# Nanobody mutations against a DUF4286 domain-containing protein

The target was a DUF4286 domain-containing protein from Parapedobacter.

Target sequence: MYLYNATLIAESDIGETVRTYLTERLVYEAEGGGTDLFFLEMLDSPHDGVTYCIQLRAENRDAITLFQETHLAAIRTQLETAYAGKILFFDSIMKYLNS

Starting nanobody, numbered sequentially along the chain: QVQLVESGGGLVQAGGSLRLSCAASGSFRRILRMGWYRQAPGKQREVVATSSDRGITAYADSVKGRFTISRDNDKNTVDLQMNNLKPEDTADYYCRAFVLISPQYPESYWGQGTQVTVSS

The two are predicted to dock like this:
Amino acid sequence: MYLYNATLIAESDIGETVRTYLTERLVYEAEGGGTDLFFLEMLDSPHDGVTYCIQLRAENRDAITLFQETHLAAIRTQLETAYAGKILFFDSIMKYLNS
Amino acid sequence: QVQLVESGGGLVQAGGSLRLSCAASGSFRRILRMGWYRQAPGKQREVVATSSDRGITAYADSVKGRFTISRDNDKNTVDLQMNNLKPEDTADYYCRAFVLISPQYPESYWGQGTQVTVSS
Repeated sequence: MYLYNATLIAESDIGETVRTYLTERLVYEAEGGGTDLFFLEMLDSPHDGVTYCIQLRAENRDAITLFQETHLAAIRTQLETAYAGKILFFDSIMKYLNS
Repeated sequence: QVQLVESGGGLVQAGGSLRLSCAASGSFRRILRMGWYRQAPGKQREVVATSSDRGITAYADSVKGRFTISRDNDKNTVDLQMNNLKPEDTADYYCRAFVLISPQYPESYWGQGTQVTVSS
């Protein structure tokens, strides 16, 4: 069992617009997918702006790669093009040790 | 931990061209975004151009069509090609990079600056 975490830091002036886009974009995956997809805001973040996390729980790394190459790539292209210079993105993959 | 070194500044006549270069060195995992900022005497520092790690660019309205930012992820460099220079472009130009040192938190670094003077 794996956890994929994508962190997106948006400047404050676009925080609400980014939240709305991600909420709407990720609803389809949460309703129709066989995967656990979560959209979170980081509380008490040390970063300026608003920090969002998109998390995917997956049985294998191939499911993570598919998500990265399809949905996440489209999300990044849309937001980074629309808000160029106002978005930072980075990610990690973690393995569950107690499951 | 990270150094940014600018080069390419100088004196140029209006209508001329200059190319600025910035090289990042040091200990880091990735550079998330690089960009050029400028500060004229008595003014606040303003963004000129930025480039993401995927090559998505942004420009200040005052430089669109005249300046081109380009980034080499293998060399960790960002260049600013400045064409059709105007006296209003006279400023100290600074490189900035947002750098991932650890997987959890990016930090930003500034270069020392390079002077561009555009004479009429």

All structures and outcomes described here were computed, and none was measured in an experiment.

## 1. Arginine 33 to serine

Upon mutation of arginine 33 to serine in CDR1, the complex was predicted to form about as readily. The arginine had hydrogen-bonded to the target backbone at Gly85 and Ile87, whereas the short serine only grazed Leu88. New packing by the nanobody's Val47, Ile56 and Ala58 may have compensated. The starting sequence remained the working design.

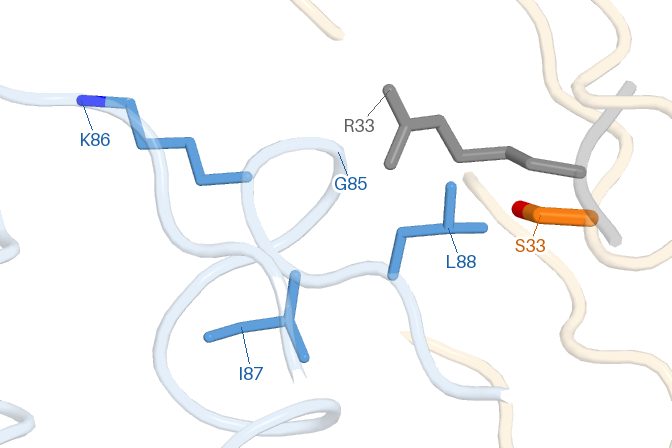
Arginine 33 to serine beside target Gly85, Ile87 and Leu88, with the old side chain gray, the new one orange and target residues blue. Dashes in these pictures mark polar contacts in a single prediction; the text goes by what most predictions agree on, which may be fewer bonds.

## 2. Tyrosine 105 to phenylalanine

All told, the tyrosine 105 to phenylalanine variant was expected to bind more weakly. This CDR3 ring still rested on the target's Pro46 and now reached Met42 too, so lost packing was not the explanation. The hydroxyl may suit this loop's surroundings, although no hydrogen bond to the target was seen. Tyrosine stayed.

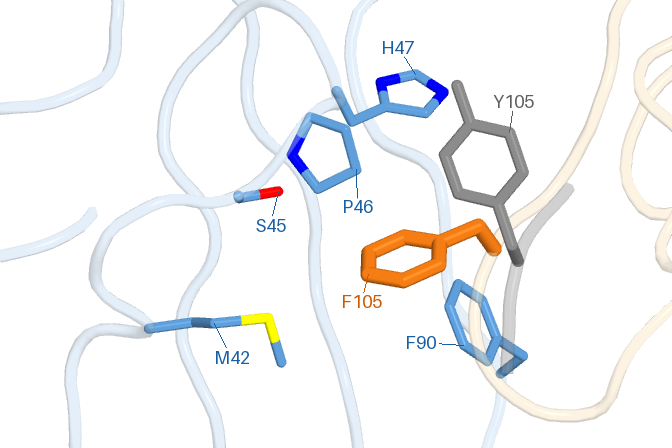
Tyrosine 105 to phenylalanine near target Met42, Pro46 and His47.

## 3. Leucine 100 to isoleucine

Modelled with the target, the leucine 100 to isoleucine variant seemed a weaker binder. Both isomers lay against the target's Phe90 from CDR3, and the nanobody's Arg30 even gained a salt bridge to target Asp91. The contacts did not account for the decline, though branching next to the backbone may fit poorly here. Leucine was retained.

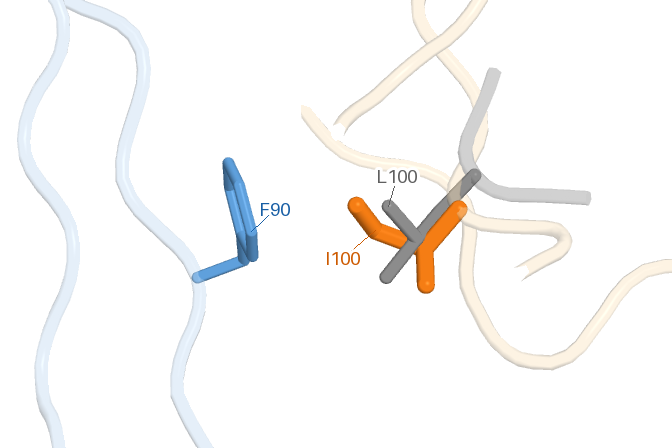
Leucine 100 to isoleucine beside target Phe90.

## 4. Arginine 33 to methionine, alanine 58 to phenylalanine, leucine 100 to tyrosine

Per the model, mutating arginine 33 to methionine, alanine 58 to phenylalanine and leucine 100 to tyrosine together probably lowered affinity sharply. The original residues had met the target around Gly85, Ala84 and Phe90, respectively. The variant could not be placed reliably, so its contacts were unknown and no single mutation could be blamed. The working design was unchanged.

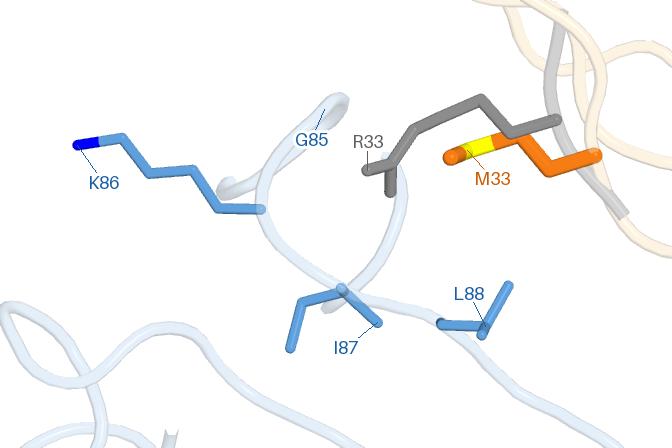
Arginine 33 to methionine near target Gly85, Ile87 and Leu88.

## 5. Alanine 58 to isoleucine, phenylalanine 98 to alanine, leucine 100 to valine

With alanine 58 to isoleucine, phenylalanine 98 to alanine and leucine 100 to valine, the modelled complex formed far less readily. Again no dependable binding arrangement emerged. The mutations added bulk opposite the target's Ala84 while trimming the side chains that had covered Leu88 and Phe90, and either effect could have hurt. None was kept.

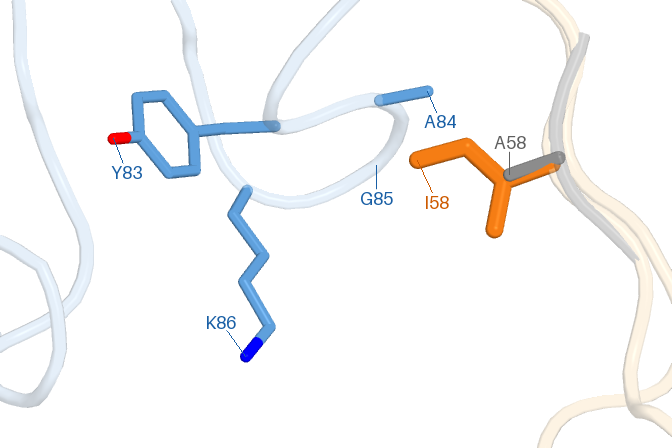
Alanine 58 to isoleucine, overlaid on the earlier design's pose, near target Tyr83, Ala84 and Gly85.

## 6. Leucine 32 to isoleucine

Overall, the leucine 32 to isoleucine variant was predicted to bind more strongly. This CDR1 residue touched the target's Leu88 and Phe90 both before and after. Elsewhere, the nanobody's Arg30 paired with Asp91, Val47 met Ala84 and Ile56 met Arg76, while Arg33 left Leu88. Isoleucine may have seated the loop differently on this hydrophobic strand surface. The variant became the working design.

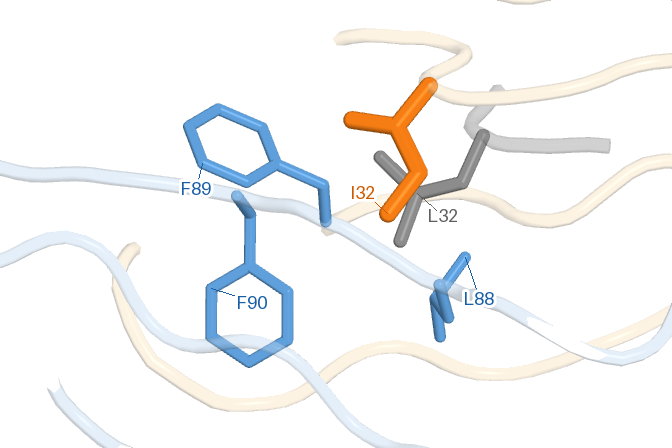
Leucine 32 to isoleucine against target Leu88, Phe89 and Phe90.

## 7. Arginine 33 to glutamine

In the modelled complex, the arginine 33 to glutamine variant appeared to be a stronger binder. Glutamine gave up arginine's hydrogen bond to target Gly85, kept the one to the Ile87 backbone and packed against Leu88. The nanobody's framework Val47 also reached Gly85. A neutral amide, longer than serine but shorter than arginine, probably suited the distance to the strand. Gln33 joined Ile32 in the working design.

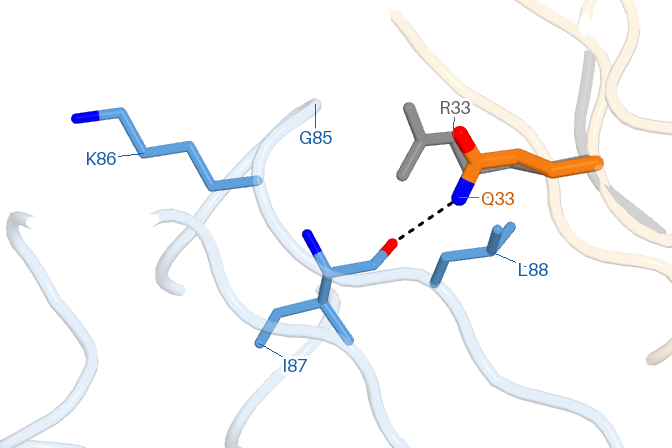
Arginine 33 to glutamine beside target Gly85, Ile87 and Leu88.

## 8. Serine 52 to tyrosine

According to the model, serine 52 to tyrosine in CDR2 probably reduced affinity. Serine had only brushed the target's Arg76 and Glu80, while tyrosine lay against Glu80 and hydrogen-bonded to the backbone there and at Gly85. However, the nanobody lost its Gln33 bond to Ile87, its Val47 contact with Gly85 and its Arg30 salt bridge. The ring apparently made contacts at its neighbours' expense, and serine stayed.

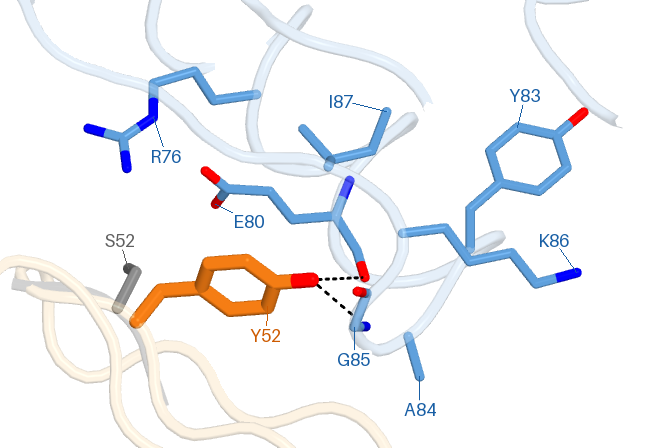
Serine 52 to tyrosine among target Arg76, Glu80, Gly85 and Ile87.

## 9. Isoleucine 56 to threonine

Upon mutation of isoleucine 56 to threonine, the complex was predicted to form less readily. From CDR2, isoleucine had spanned Arg76, Thr77 and Glu80 on the target helix, but threonine reached only Glu80. New hydrogen bonds from the nanobody's Ser52 and Arg54 did not make up the difference. Even polar helix residues offer nonpolar carbons, which isoleucine presumably covered better, and it was retained.

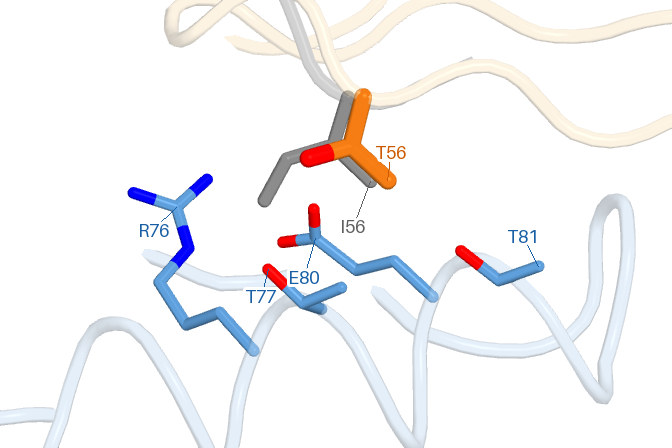
Isoleucine 56 to threonine against target Arg76, Thr77 and Glu80.

## 10. Arginine 54 to glycine, leucine 100 to arginine, proline 106 to valine

Taken together, arginine 54 to glycine, leucine 100 to arginine and proline 106 to valine gave a variant expected to bind more strongly. Gly54 made no lasting contact, but removed a positive charge from beside the target's Arg76. Arg100 maintained the packing on Phe90 and added hydrogen bonds to Ser92 and the Asp91 backbone. Val106 stayed on Phe90, let go of Leu88 and bonded to His47 through its own backbone.

The nanobody's Ser52 also bonded to Glu80, Asp53 traded its salt bridge with Arg76 for a backbone hydrogen bond, and Arg30 lost Asp91. This design alone could not apportion the credit. All three mutations entered the working design.

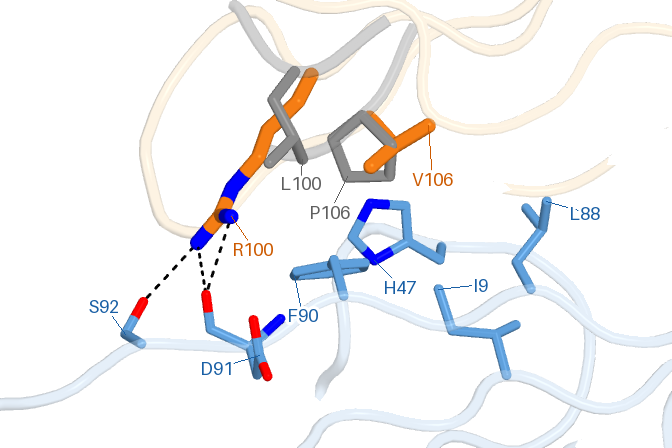
Proline 106 to valine and leucine 100 to arginine near target His47, Phe90, Asp91 and Ser92.

## 11. Valine 106 to proline

Modelled with the target, the valine 106 to proline reversion seemed a weaker binder. Proline regained the target's Leu88 but lost the bond to His47, and the nanobody's Arg100 released Ser92. Proline lacks a backbone NH and constrains the loop, and either could explain the loss. This isolated a contribution from Val106, which stayed.

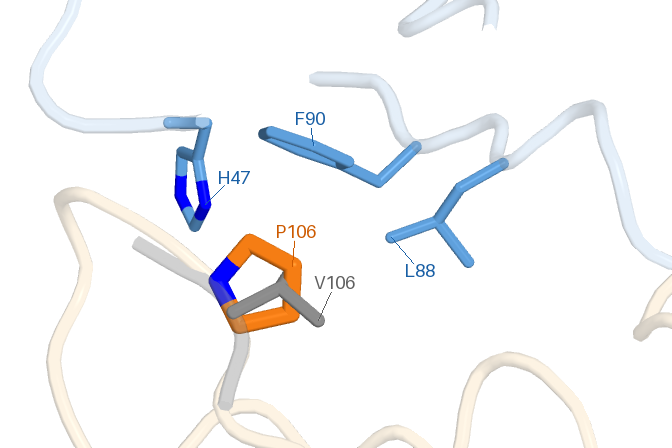
Valine 106 to proline near target His47, Leu88 and Phe90.

## 12. Isoleucine 56 to leucine, alanine 58 to valine, phenylalanine 98 to arginine

Per the model, combining isoleucine 56 to leucine, alanine 58 to valine and phenylalanine 98 to arginine probably cut affinity steeply. Leu56 touched the target's Thr77 instead of Arg76 and Glu80, Val58 met Glu80 as well as Ala84, and Arg98 put a charge against hydrophobic Leu88. The nanobody's Gln33 and Ser52 lost their hydrogen bonds, suggesting a wider disturbance that could not be assigned to one mutation. All were discarded.

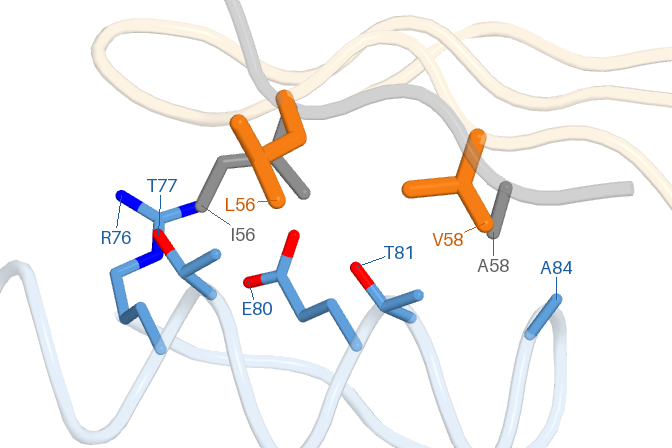
Isoleucine 56 to leucine and alanine 58 to valine beside target Arg76, Thr77, Glu80 and Ala84.

## 13. Isoleucine 32 to tryptophan

With isoleucine 32 mutated to tryptophan, the computed complex formed far less readily. The indole extended the contact from the target's Phe90 to Phe89, while the nanobody's neighbouring Gln33 came off Leu88. The site likely accommodated a compact aliphatic group much better than a broad ring. Isoleucine remained.

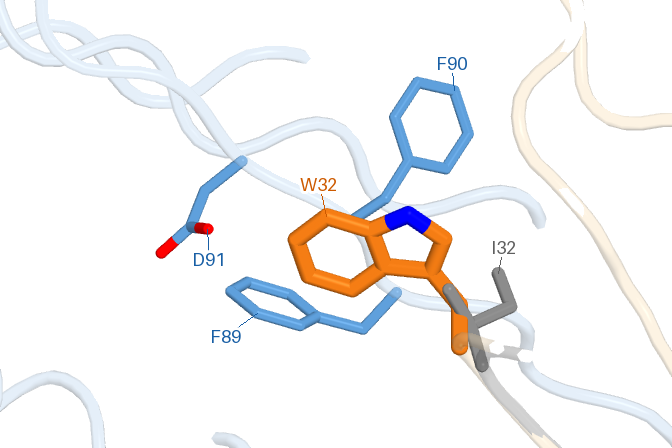
Isoleucine 32 to tryptophan against target Phe89 and Phe90.

## 14. Alanine 58 to threonine

All told, the alanine 58 to threonine variant was predicted to bind much more weakly. Alanine's methyl group in CDR2 had rested on the target's Ala84, and threonine touched Glu80 as well. No contact was lost to explain the drop, but every design enlarging this position had fared much worse, which suggested little spare room. Alanine was kept.

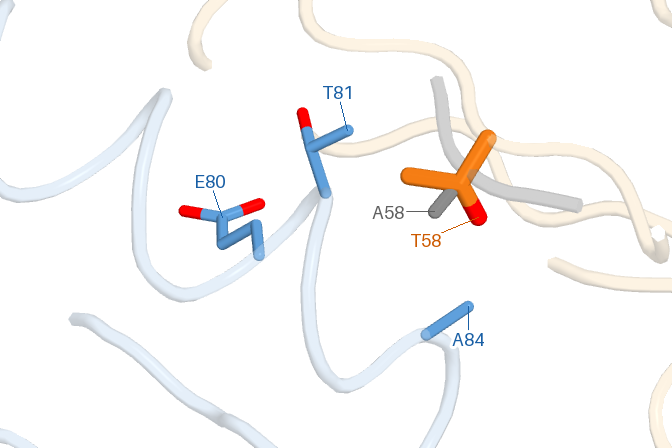
Alanine 58 to threonine near target Glu80, Thr81 and Ala84.

## 15. Arginine 30 to lysine

In the modelled complex, the arginine 30 to lysine variant seemed no different as a binder. Neither residue held a persistent contact with the target, consistent with a tolerant position at the edge of the site. The nanobody's Asp53 regained its salt bridge to Arg76 without evident benefit. The working design kept arginine.

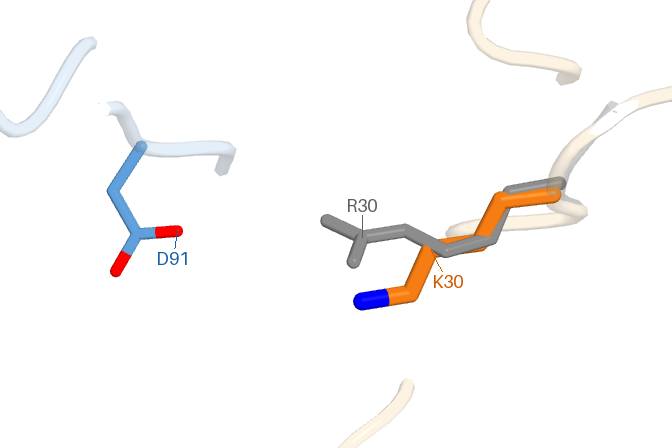
Arginine 30 to lysine near target Asp91.

## 16. Arginine 100 to tryptophan

According to the model, arginine 100 to tryptophan probably left affinity about the same. Tryptophan still covered the target's Phe90 but dropped the hydrogen bonds to Asp91 and Ser92, while the nanobody's Arg30 took up Asp91. Either that compensated, or covering Phe90 mattered more than those bonds. Arginine stayed.

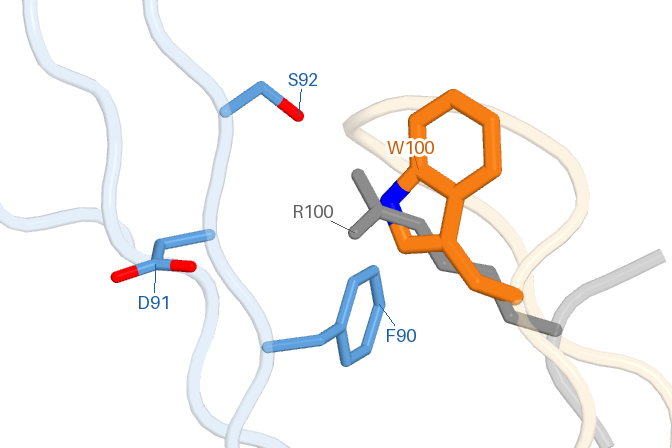
Arginine 100 to tryptophan beside target Phe90, Asp91 and Ser92.

## What the target wants from a binder

The best overall was design 10, carrying Ile32, Gln33, Gly54, Arg100 and Val106. It had a confidently modelled interface and was predicted to bind far better than the starting nanobody.

Final sequence: QVQLVESGGGLVQAGGSLRLSCAASGSFRRIIQMGWYRQAPGKQREVVATSSDGGITAYADSVKGRFTISRDNDKNTVDLQMNNLKPEDTADYYCRAFVRISPQYVESYWGQGTQVTVSS

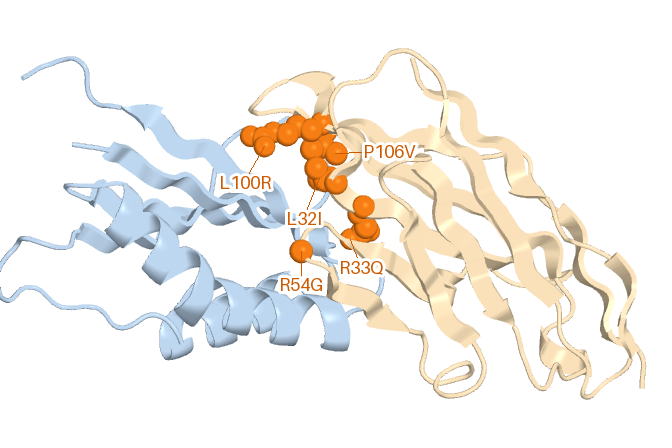
The whole final complex, with the target pale blue, the nanobody pale orange and side chains that differ from the start as orange spheres.

The predictions favor covering the target's hydrophobic Leu88 and Phe90 while hydrogen-bonding to nearby backbone. On the nanobody, that meant compact isoleucine at 32, glutamine at 33 reaching Ile87, and arginine or tryptophan at 100 over Phe90. Phe98 covered Leu88, though it was never mutated alone. Against the target's Pro46 and His47 loop, tyrosine was preferred at 105, and valine with its available backbone at 106.

Along the target helix and the following loop, the predictions favor small Ser52 by Glu80, hydrophobic Ile56 across Arg76 and Glu80, and Ala58 against Ala84. Removing the positive charge at 54, next to Arg76, was plausible but not separately tested. They disfavor bulky rings at 32 and 52, threonine at 56, enlargement at 58, isoleucine at 100 and proline at 106. Extra contacts or salt bridges alone were no reliable sign of better predicted binding.